# Mutations at a minibinder interface with the TDP-43 N-terminal domain

The target is the TAR DNA-binding protein 43 N-terminal domain-containing protein from Clupeocephala.

Target sequence: MTECYIRVAEDENEEPMEIPSEEDGTVLLSTVAAQFPGACGLRYRSPVSQCMRGVRLVEGVLHAPESDWSNLVYVVNYPKGKIRSGSIGFI

Starting binder sequence: MEEYREIARALQEEQYRLYKLRRAVKNKDLKEFLREPMYQAIRLYALALRQIEREEPPEEIERTLRETREKLMEINMMLAIIMALE

A model of the two together, with the target as the first chain:
């Protein structure tokens, strides 16, 4: 309830960027895309299973995988074609 | 609409430049002071992208792009002052 942002990176091992969340605790895909042009979703590594899992995306809105975002580092998904220009949006 | 995408692209480049500069600020209190202005700029830019995508009225898109630019100029001035102190 006090979390006002999520931590997002292009790779699990990169320093994450803070992406502001909405008042209701969700995150808009457009807000992610503002820092990661072309982003189409997020994924995360489950702390229990160690498997990568997708973040639920409904009508441009990303929803926390549990009751909250749990201070995990979320990794950006890009469409096929692998646009790996870092966080730069002018390519 | 392509005109607006070009303006937005330029603003994103500036936003990213300022984000990197904020990350480089050494004083933790000053870095934290910049957090909310940076988030406001991110949200404004995201709104502009949504408006362009949805082809909302030009006056709305232009207003959001102007507000984004103004916030980025404000952040740039604050960073210039902070960097001069370090």
């Amino acid at each position: 309830m006090t979390e006002c942002y999520i931590r997002v990176a292009e790779d699990e091992n990169e320093e994450p960027m803070e992406i502001p969340s909405e008042e209701d605790g969700t995150v808009l895909l457009s807000t992610v895309a503002a820092q990661f042009p072309g982003a189409c979703g997020l994924r995360y590594r489950s702390p229990v299973s160690q498997c990568m899992r997708g973040v639920r995306l409904v009508e441009g809105v990303l929803h926390a995988p549990e009751s909250d975002w749990s201070n995990l580092v979320y990794v950006v998904n890009y469409p096929k074609g692998k646009i790996r220009s870092g966080s730069i949006g002018f390519i | 609409m392509e005109e607006y995408r070009e303006i937005a692209r330029a603003l994103q480049e500036e936003q990213y430049r300022l984000y990197k500069l904020r990350r480089a600020v050494k004083n933790k209190d000053l870095k934290e002071f910049l957090r909310e202005p940076m988030y406001q700029a991110i949200r404004l830019y995201a709104l502009a992208l949504r408006q362009i995508e949805r082809e909302e009225p030009p006056e709305e898109i232009e207003r959001t792009l102007r507000e984004t630019r103004e916030k980025l100029m404000e952040i740039n001035m604050m960073l210039a002052i902070i960097m001069a102190l370090e």

Every structure and binding outcome described here was computed by a model; none was measured in an experiment.

## R22L and Y39H

The first design carried two mutations in the binder, R22L in its first helix and Y39H in its second. Together they were predicted to strengthen binding, and the pair became the reference. The starting design had no reliably modelled placement on the target, so its old contacts can't be described. In the new model, H39 sat against target residues Y5 and P20 and hydrogen-bonded to E18, while L22 had no lasting contact with the target. Histidine can carry a positive charge, which may suit a spot beside the acidic E18. With both changes made at once, though, the gain can't be assigned to either.

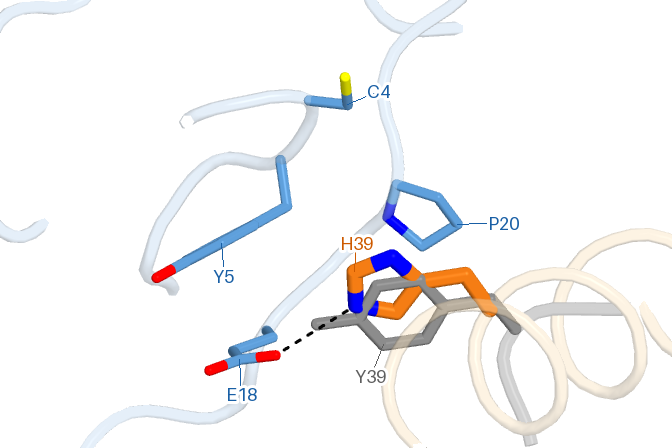
Close-up of Y39H, with the old side chain in gray, the new one in orange and target residues C4, Y5, E18 and P20 in blue. Dashes in these pictures mark polar contacts in a single prediction; the text counts only contacts that most of the models share.

## H39Y

This design put tyrosine back at binder position 39 and left L22 in place. The reversal was predicted to weaken binding by a large margin, so H39 stayed in the reference. H39's contacts with Y5, P20 and E18 had no counterpart to compare, because the tyrosine version gave no trustworthy placement. Because only this residue changed, the result shows that the reference depended on histidine here, and that R22L without it was not enough. Tyrosine is bulkier and carries no positive charge to offer E18, a likely reason for the loss.

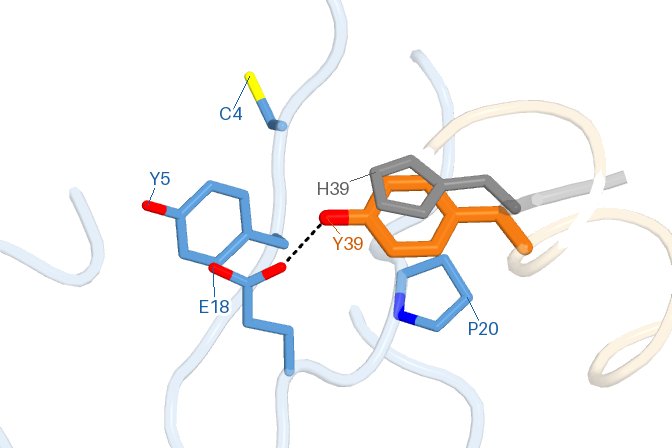
Close-up of H39Y, with target residues C4, Y5, E18 and P20.

## R50L

Binder residue 50 lies towards the end of the second helix, and here its arginine was replaced by leucine. The mutation was predicted to strengthen binding greatly, and R50L joined the reference. R50 had rested against target residue S30 and hydrogen-bonded to it. L50 kept the packing but lost the hydrogen bond, so a count of polar contacts would have suggested the opposite result. One possible reading is that an uncharged, greasy side chain gives up its surrounding water more cheaply than arginine when it is buried against the target.

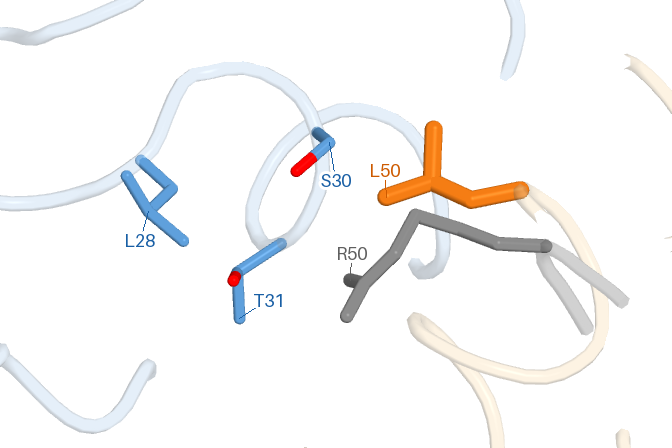
Close-up of R50L, with target residues L28, S30 and T31.

## R35Q

Next came a mutation near the start of the second helix, R35Q, which swapped a charged side chain for a neutral polar one. Binding was predicted to weaken severely, and the reference kept its arginine. R35 had packed against the target's Y5, hydrogen-bonded to it, and formed a salt bridge with E18. The glutamine version had no dependable modelled placement, so its own contacts are unknown. Glutamine has no charge with which to replace the salt bridge, and that is the most likely cost.

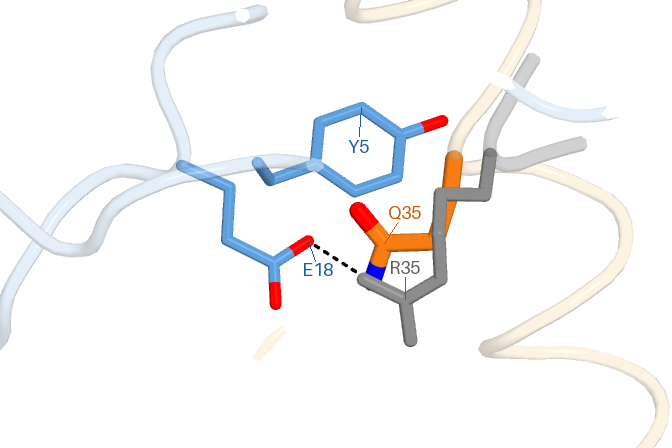
Close-up of R35Q, with target residues Y5 and E18.

## A46K

In this design the small A46, in the middle of the second helix, became lysine. The model predicted much weaker binding, and the reference was unchanged. A46 had made only marginal contact with target residues S30, T31 and A34. No credible placement emerged with K46. A long, charged side chain probably can't be accommodated where the helix runs this close to small target residues.

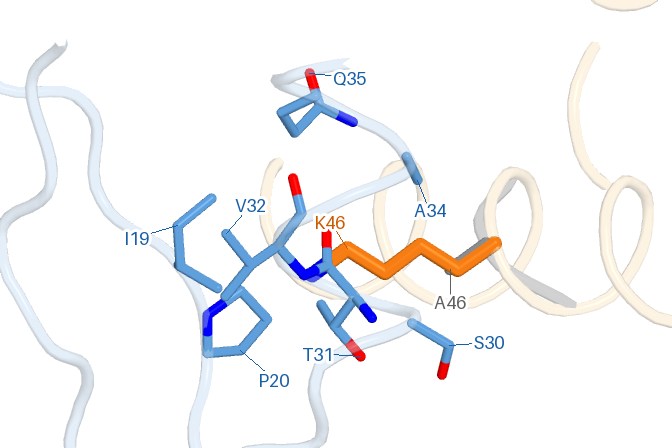
Close-up of A46K, laid onto the earlier design's pose, with target residues I19, P20, S30, T31, V32, A34 and Q35.

## Y19F

Y19F removed a single hydroxyl group from a residue in the binder's first helix. It was predicted to weaken binding, though not drastically, and Y19 was retained. The tyrosine side chain had hydrogen-bonded to the backbone of target residues P16 and E18 while its ring lay against M17. F19 kept the M17 contact and lost both hydrogen bonds. Since the aromatic ring was preserved, the missing hydroxyl is the natural explanation.

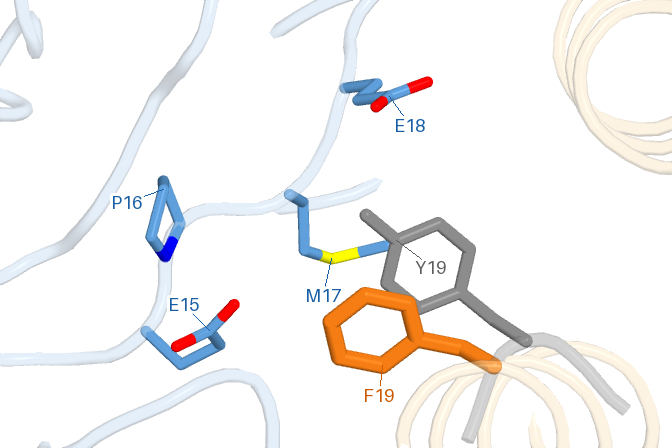
Close-up of Y19F, with target residues E15, P16, M17 and E18.

## Y16R

One turn earlier in the first helix, tyrosine 16 was changed to arginine. Y16R was predicted to strengthen binding by a wide margin and was carried into the reference. Y16 had made no persistent contact with the target. R16, by contrast, packed against M17, and its side chain hydrogen-bonded to the backbone of Q35. H39 also gained a packing contact with E18. Arginine is long and rich in hydrogen-bonding groups, which probably let it use a part of the target that the tyrosine had left alone.

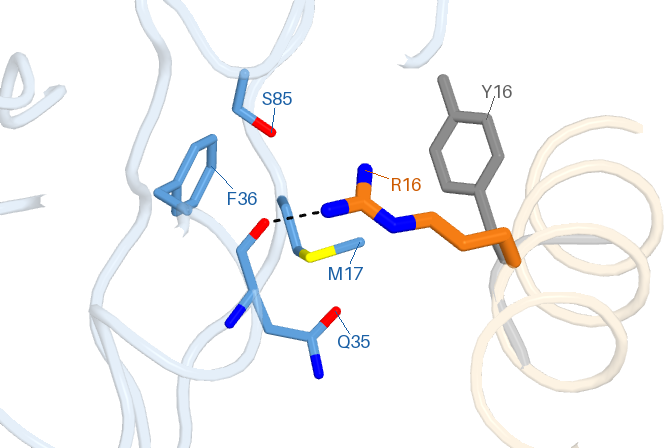
Close-up of Y16R, with target residues M17, Q35, F36 and S85.

## R35I

Position 35 was then tested with a greasy side chain, R35I. This was predicted to weaken binding strongly, so R35 remained. The hydrogen bond and packing with the target's Y5 disappeared, as did the salt bridge with E18, and I35 came only marginally near E18. Isoleucine can fill space but can't pair with an acid, which fits the earlier result with neutral glutamine.

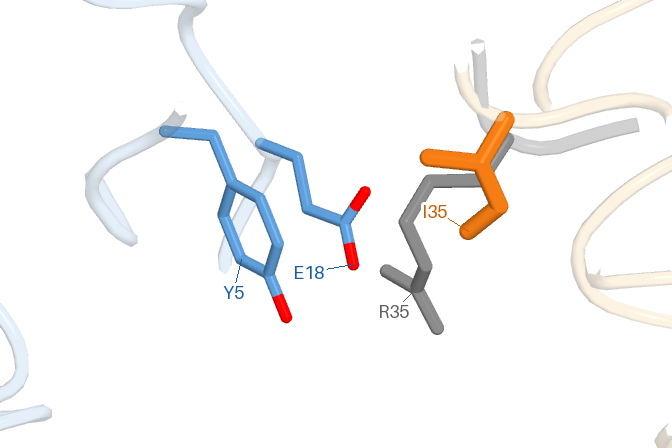
Close-up of R35I, with target residues Y5 and E18.

## R43Q

R43Q also took a positive charge out of the second helix, this time two turns further along. Predicted binding was essentially unchanged, and the reference kept R43. Both side chains packed against target residue P20 and hydrogen-bonded to the backbone of S21. The contacts therefore account well for the result: glutamine is polar enough to make the same hydrogen bond, and the charge appears to add little.

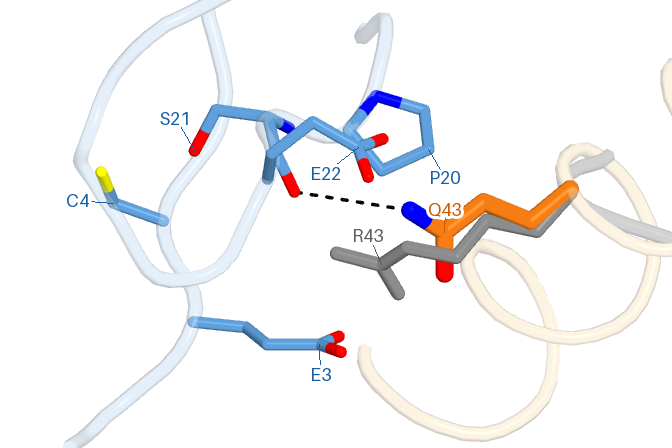
Close-up of R43Q, with target residues E3, C4, P20, S21 and E22.

## E56A

The next mutation, E56A, fell in a loop of the binder. It made no appreciable difference to predicted binding, and the reference stayed as it was. Neither the glutamate nor the alanine held any steady contact with the target. A residue this far from the interface would be expected to matter little unless it disturbed the binder's own fold, and the outcome gives no sign of that.

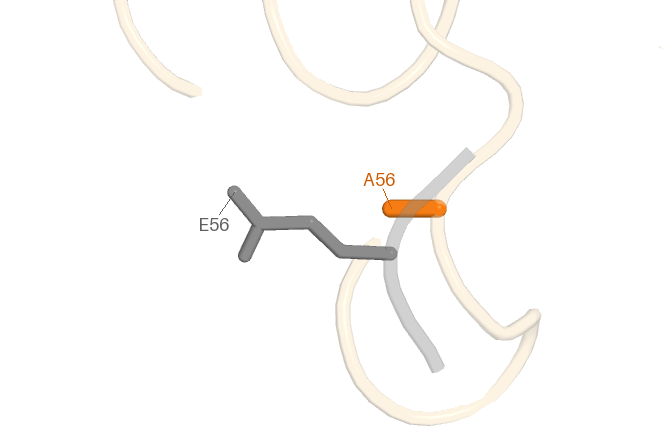
Close-up of E56A, where no target residue is close enough to be drawn.

## Q12L

Back in the first helix, Q12L exchanged a polar side chain for a greasy one of similar size. The design was predicted to bind about as well as the reference, which was not updated. Q12 had hydrogen-bonded to target residue Q35, whereas L12 made only slight contact with A34 and Q35. The lost hydrogen bond seems to have been worth little overall, perhaps because leucine is cheaper to bury.

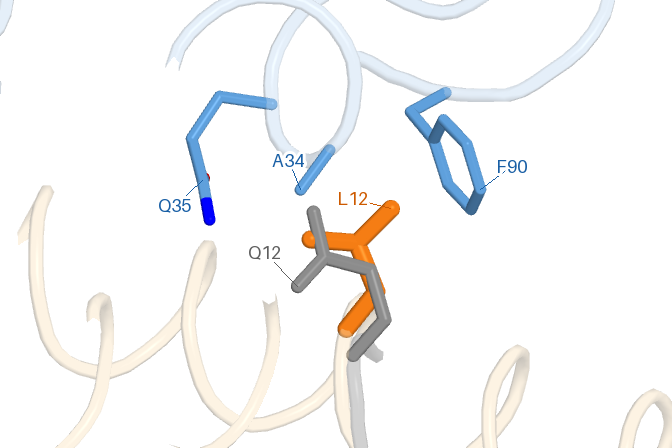
Close-up of Q12L, with target residues A34, Q35 and F90.

## Q15T

Q15, also in the first helix, was shortened to threonine. This mutation was predicted to weaken binding, and the reference kept its glutamine. Q15 had hydrogen-bonded to the target's Q35, and T15 made only faint contact with M17 and Q35. The neighbours shifted too: Q12 exchanged its hydrogen bond to Q35 for one to the backbone of A34, Y19 gained contact with E18, and I42 lost its packing on Q35. Threonine is probably too short to hold Q35 as glutamine did.

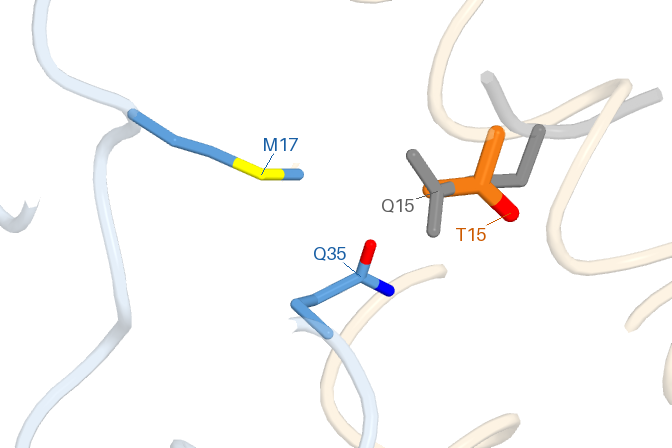
Close-up of Q15T, with target residues M17 and Q35.

## I42V

I42V trimmed one carbon from a greasy residue in the second helix. Despite its small size, the mutation was predicted to weaken binding heavily, and I42 stayed. Both side chains packed against target residues P20 and Q35, so the direct contacts don't explain the drop. Elsewhere, R23 lost a hydrogen bond to the backbone of P16, H39 lost its packing on E18, and the binder's E36 came close to the target's E3, which has the same charge. Y19 gained a hydrogen bond to the backbone of P16. Valine's smaller bulk may fill this spot less well, but that remains a tentative reading.

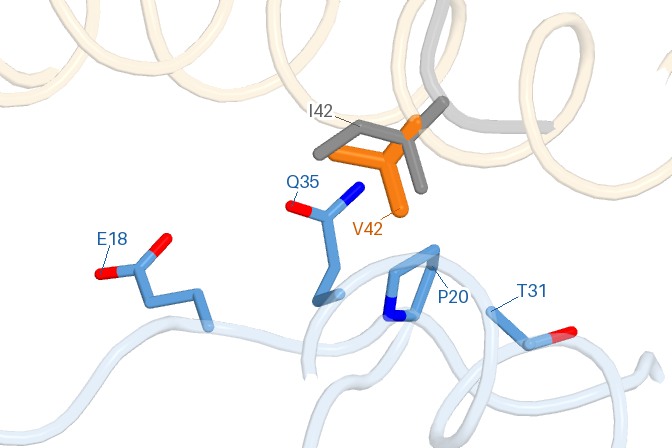
Close-up of I42V, with target residues E18, P20, T31 and Q35.

## R35K

Position 35 came up again with R35K, which preserves the positive charge. Predicted binding held level with the reference, and R35 was kept. K35 lost the packing and hydrogen bond with the target's Y5 but retained the salt bridge with E18, which it also packed against. With the neutral replacements faring so much worse, the charge opposite E18 looks more important than the contacts with Y5.

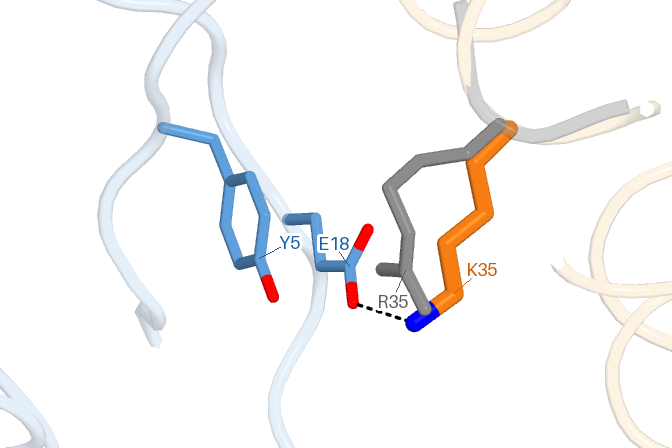
Close-up of R35K, with target residues Y5 and E18.

## Y19W and R35V

This design combined Y19W in the first helix with R35V in the second. The pair was predicted to weaken binding severely, and neither mutation was adopted. W19 packed against the target's M17 and E18 but lost the hydrogen bond to the backbone of E18. V35 made little contact with E18 and lost both the salt bridge and the interactions with Y5. Q12 also moved its hydrogen bond from Q35 to the backbone of A34, and H39 lost its packing on E18. Losing the charge at position 35 fits the earlier results, but the effect of tryptophan can't be separated out.

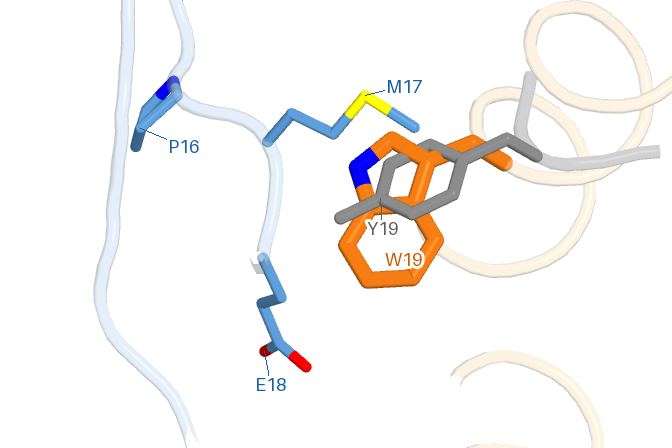
Close-up of Y19W, with target residues P16, M17 and E18.

## R35E and L50A

Here R35E reversed a charge while L50A cut back a greasy side chain, both in the second helix. Together they were predicted to weaken binding by a large amount, and the reference was left alone. E35 placed a negative charge near the target's E18, where there had been a salt bridge, and A50 lost the packing on S30. Repulsion between the two acids probably contributed, though the share due to L50A is unknown.

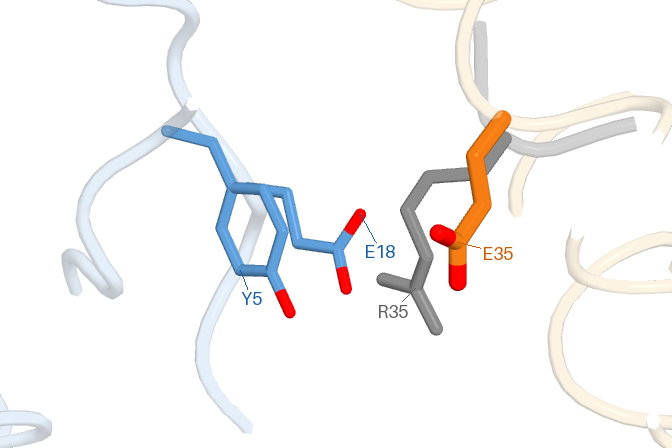
Close-up of R35E, with target residues Y5 and E18.

## Y19M

The last design replaced Y19 with methionine, a flexible and non-aromatic residue. It was predicted to weaken binding greatly, and the reference stood. M19 still packed against the target's M17, but the hydrogen bond to the backbone of E18 was gone, and I42 lost its contact with Q35. Phenylalanine, which also lacks the hydroxyl, had cost less in its own test, so the aromatic ring probably matters as well.

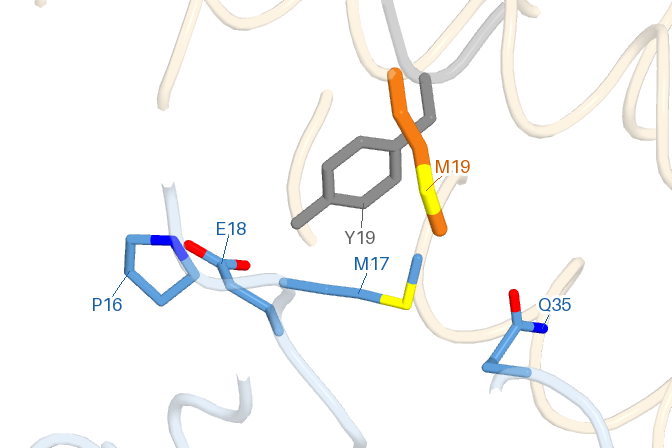
Close-up of Y19M, with target residues P16, M17, E18 and Q35.

## The final design

The best design overall carries Y16R, R22L, Y39H and R50L, and it is predicted to bind far more strongly than the starting design.

Final binder sequence: MEEYREIARALQEEQRRLYKLLRAVKNKDLKEFLREPMHQAIRLYALALLQIEREEPPEEIERTLRETREKLMEINMMLAIIMALE

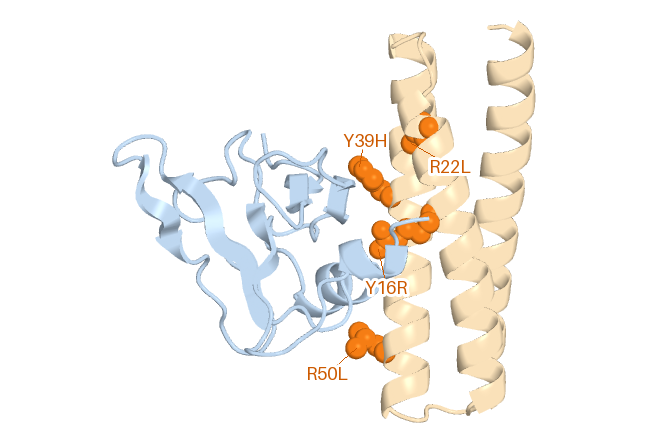
The whole final complex, with the target in pale blue, the binder in pale orange and the side chains that differ from the start as orange spheres.

## What this target wants from a binder

The predictions favor two binder helices that meet the target around E15 to S21 and S30 to Q35, with Y5 alongside. E18 is the clearest polar anchor. Position 35 needs a positive charge to face it: arginine and lysine were predicted to perform alike, while every neutral or acidic replacement was much worse, two of them alongside a second mutation. Histidine at position 39 also serves E18, and tyrosine there is best avoided.

On the first helix, position 19 favors tyrosine, with both its ring and its hydroxyl. Arginine suits position 16, where it reaches M17 and the backbone of Q35. Glutamine is preferred over threonine at position 15, while position 12 tolerates either glutamine or leucine. R23, which was never varied, forms a modelled salt bridge with the target's E15 and is a sensible residue to keep.

On the second helix, the surface facing S30, T31 and A34 favors small or greasy side chains. Position 46 should stay small, since lysine was predicted to be very costly, and leucine is preferred over arginine at position 50. Isoleucine is favored over valine at position 42, for reasons the contacts leave unclear. Position 43 needs a polar side chain that can hydrogen-bond to the backbone of S21, with or without a charge. Y45 and L49 both pack on A34 in the model but were not tested.

The things to avoid are a lost or reversed charge opposite E18, a long charged side chain at position 46, and judging a mutation by its hydrogen bonds alone. R50L and Q12L each gave one up without any predicted loss of binding.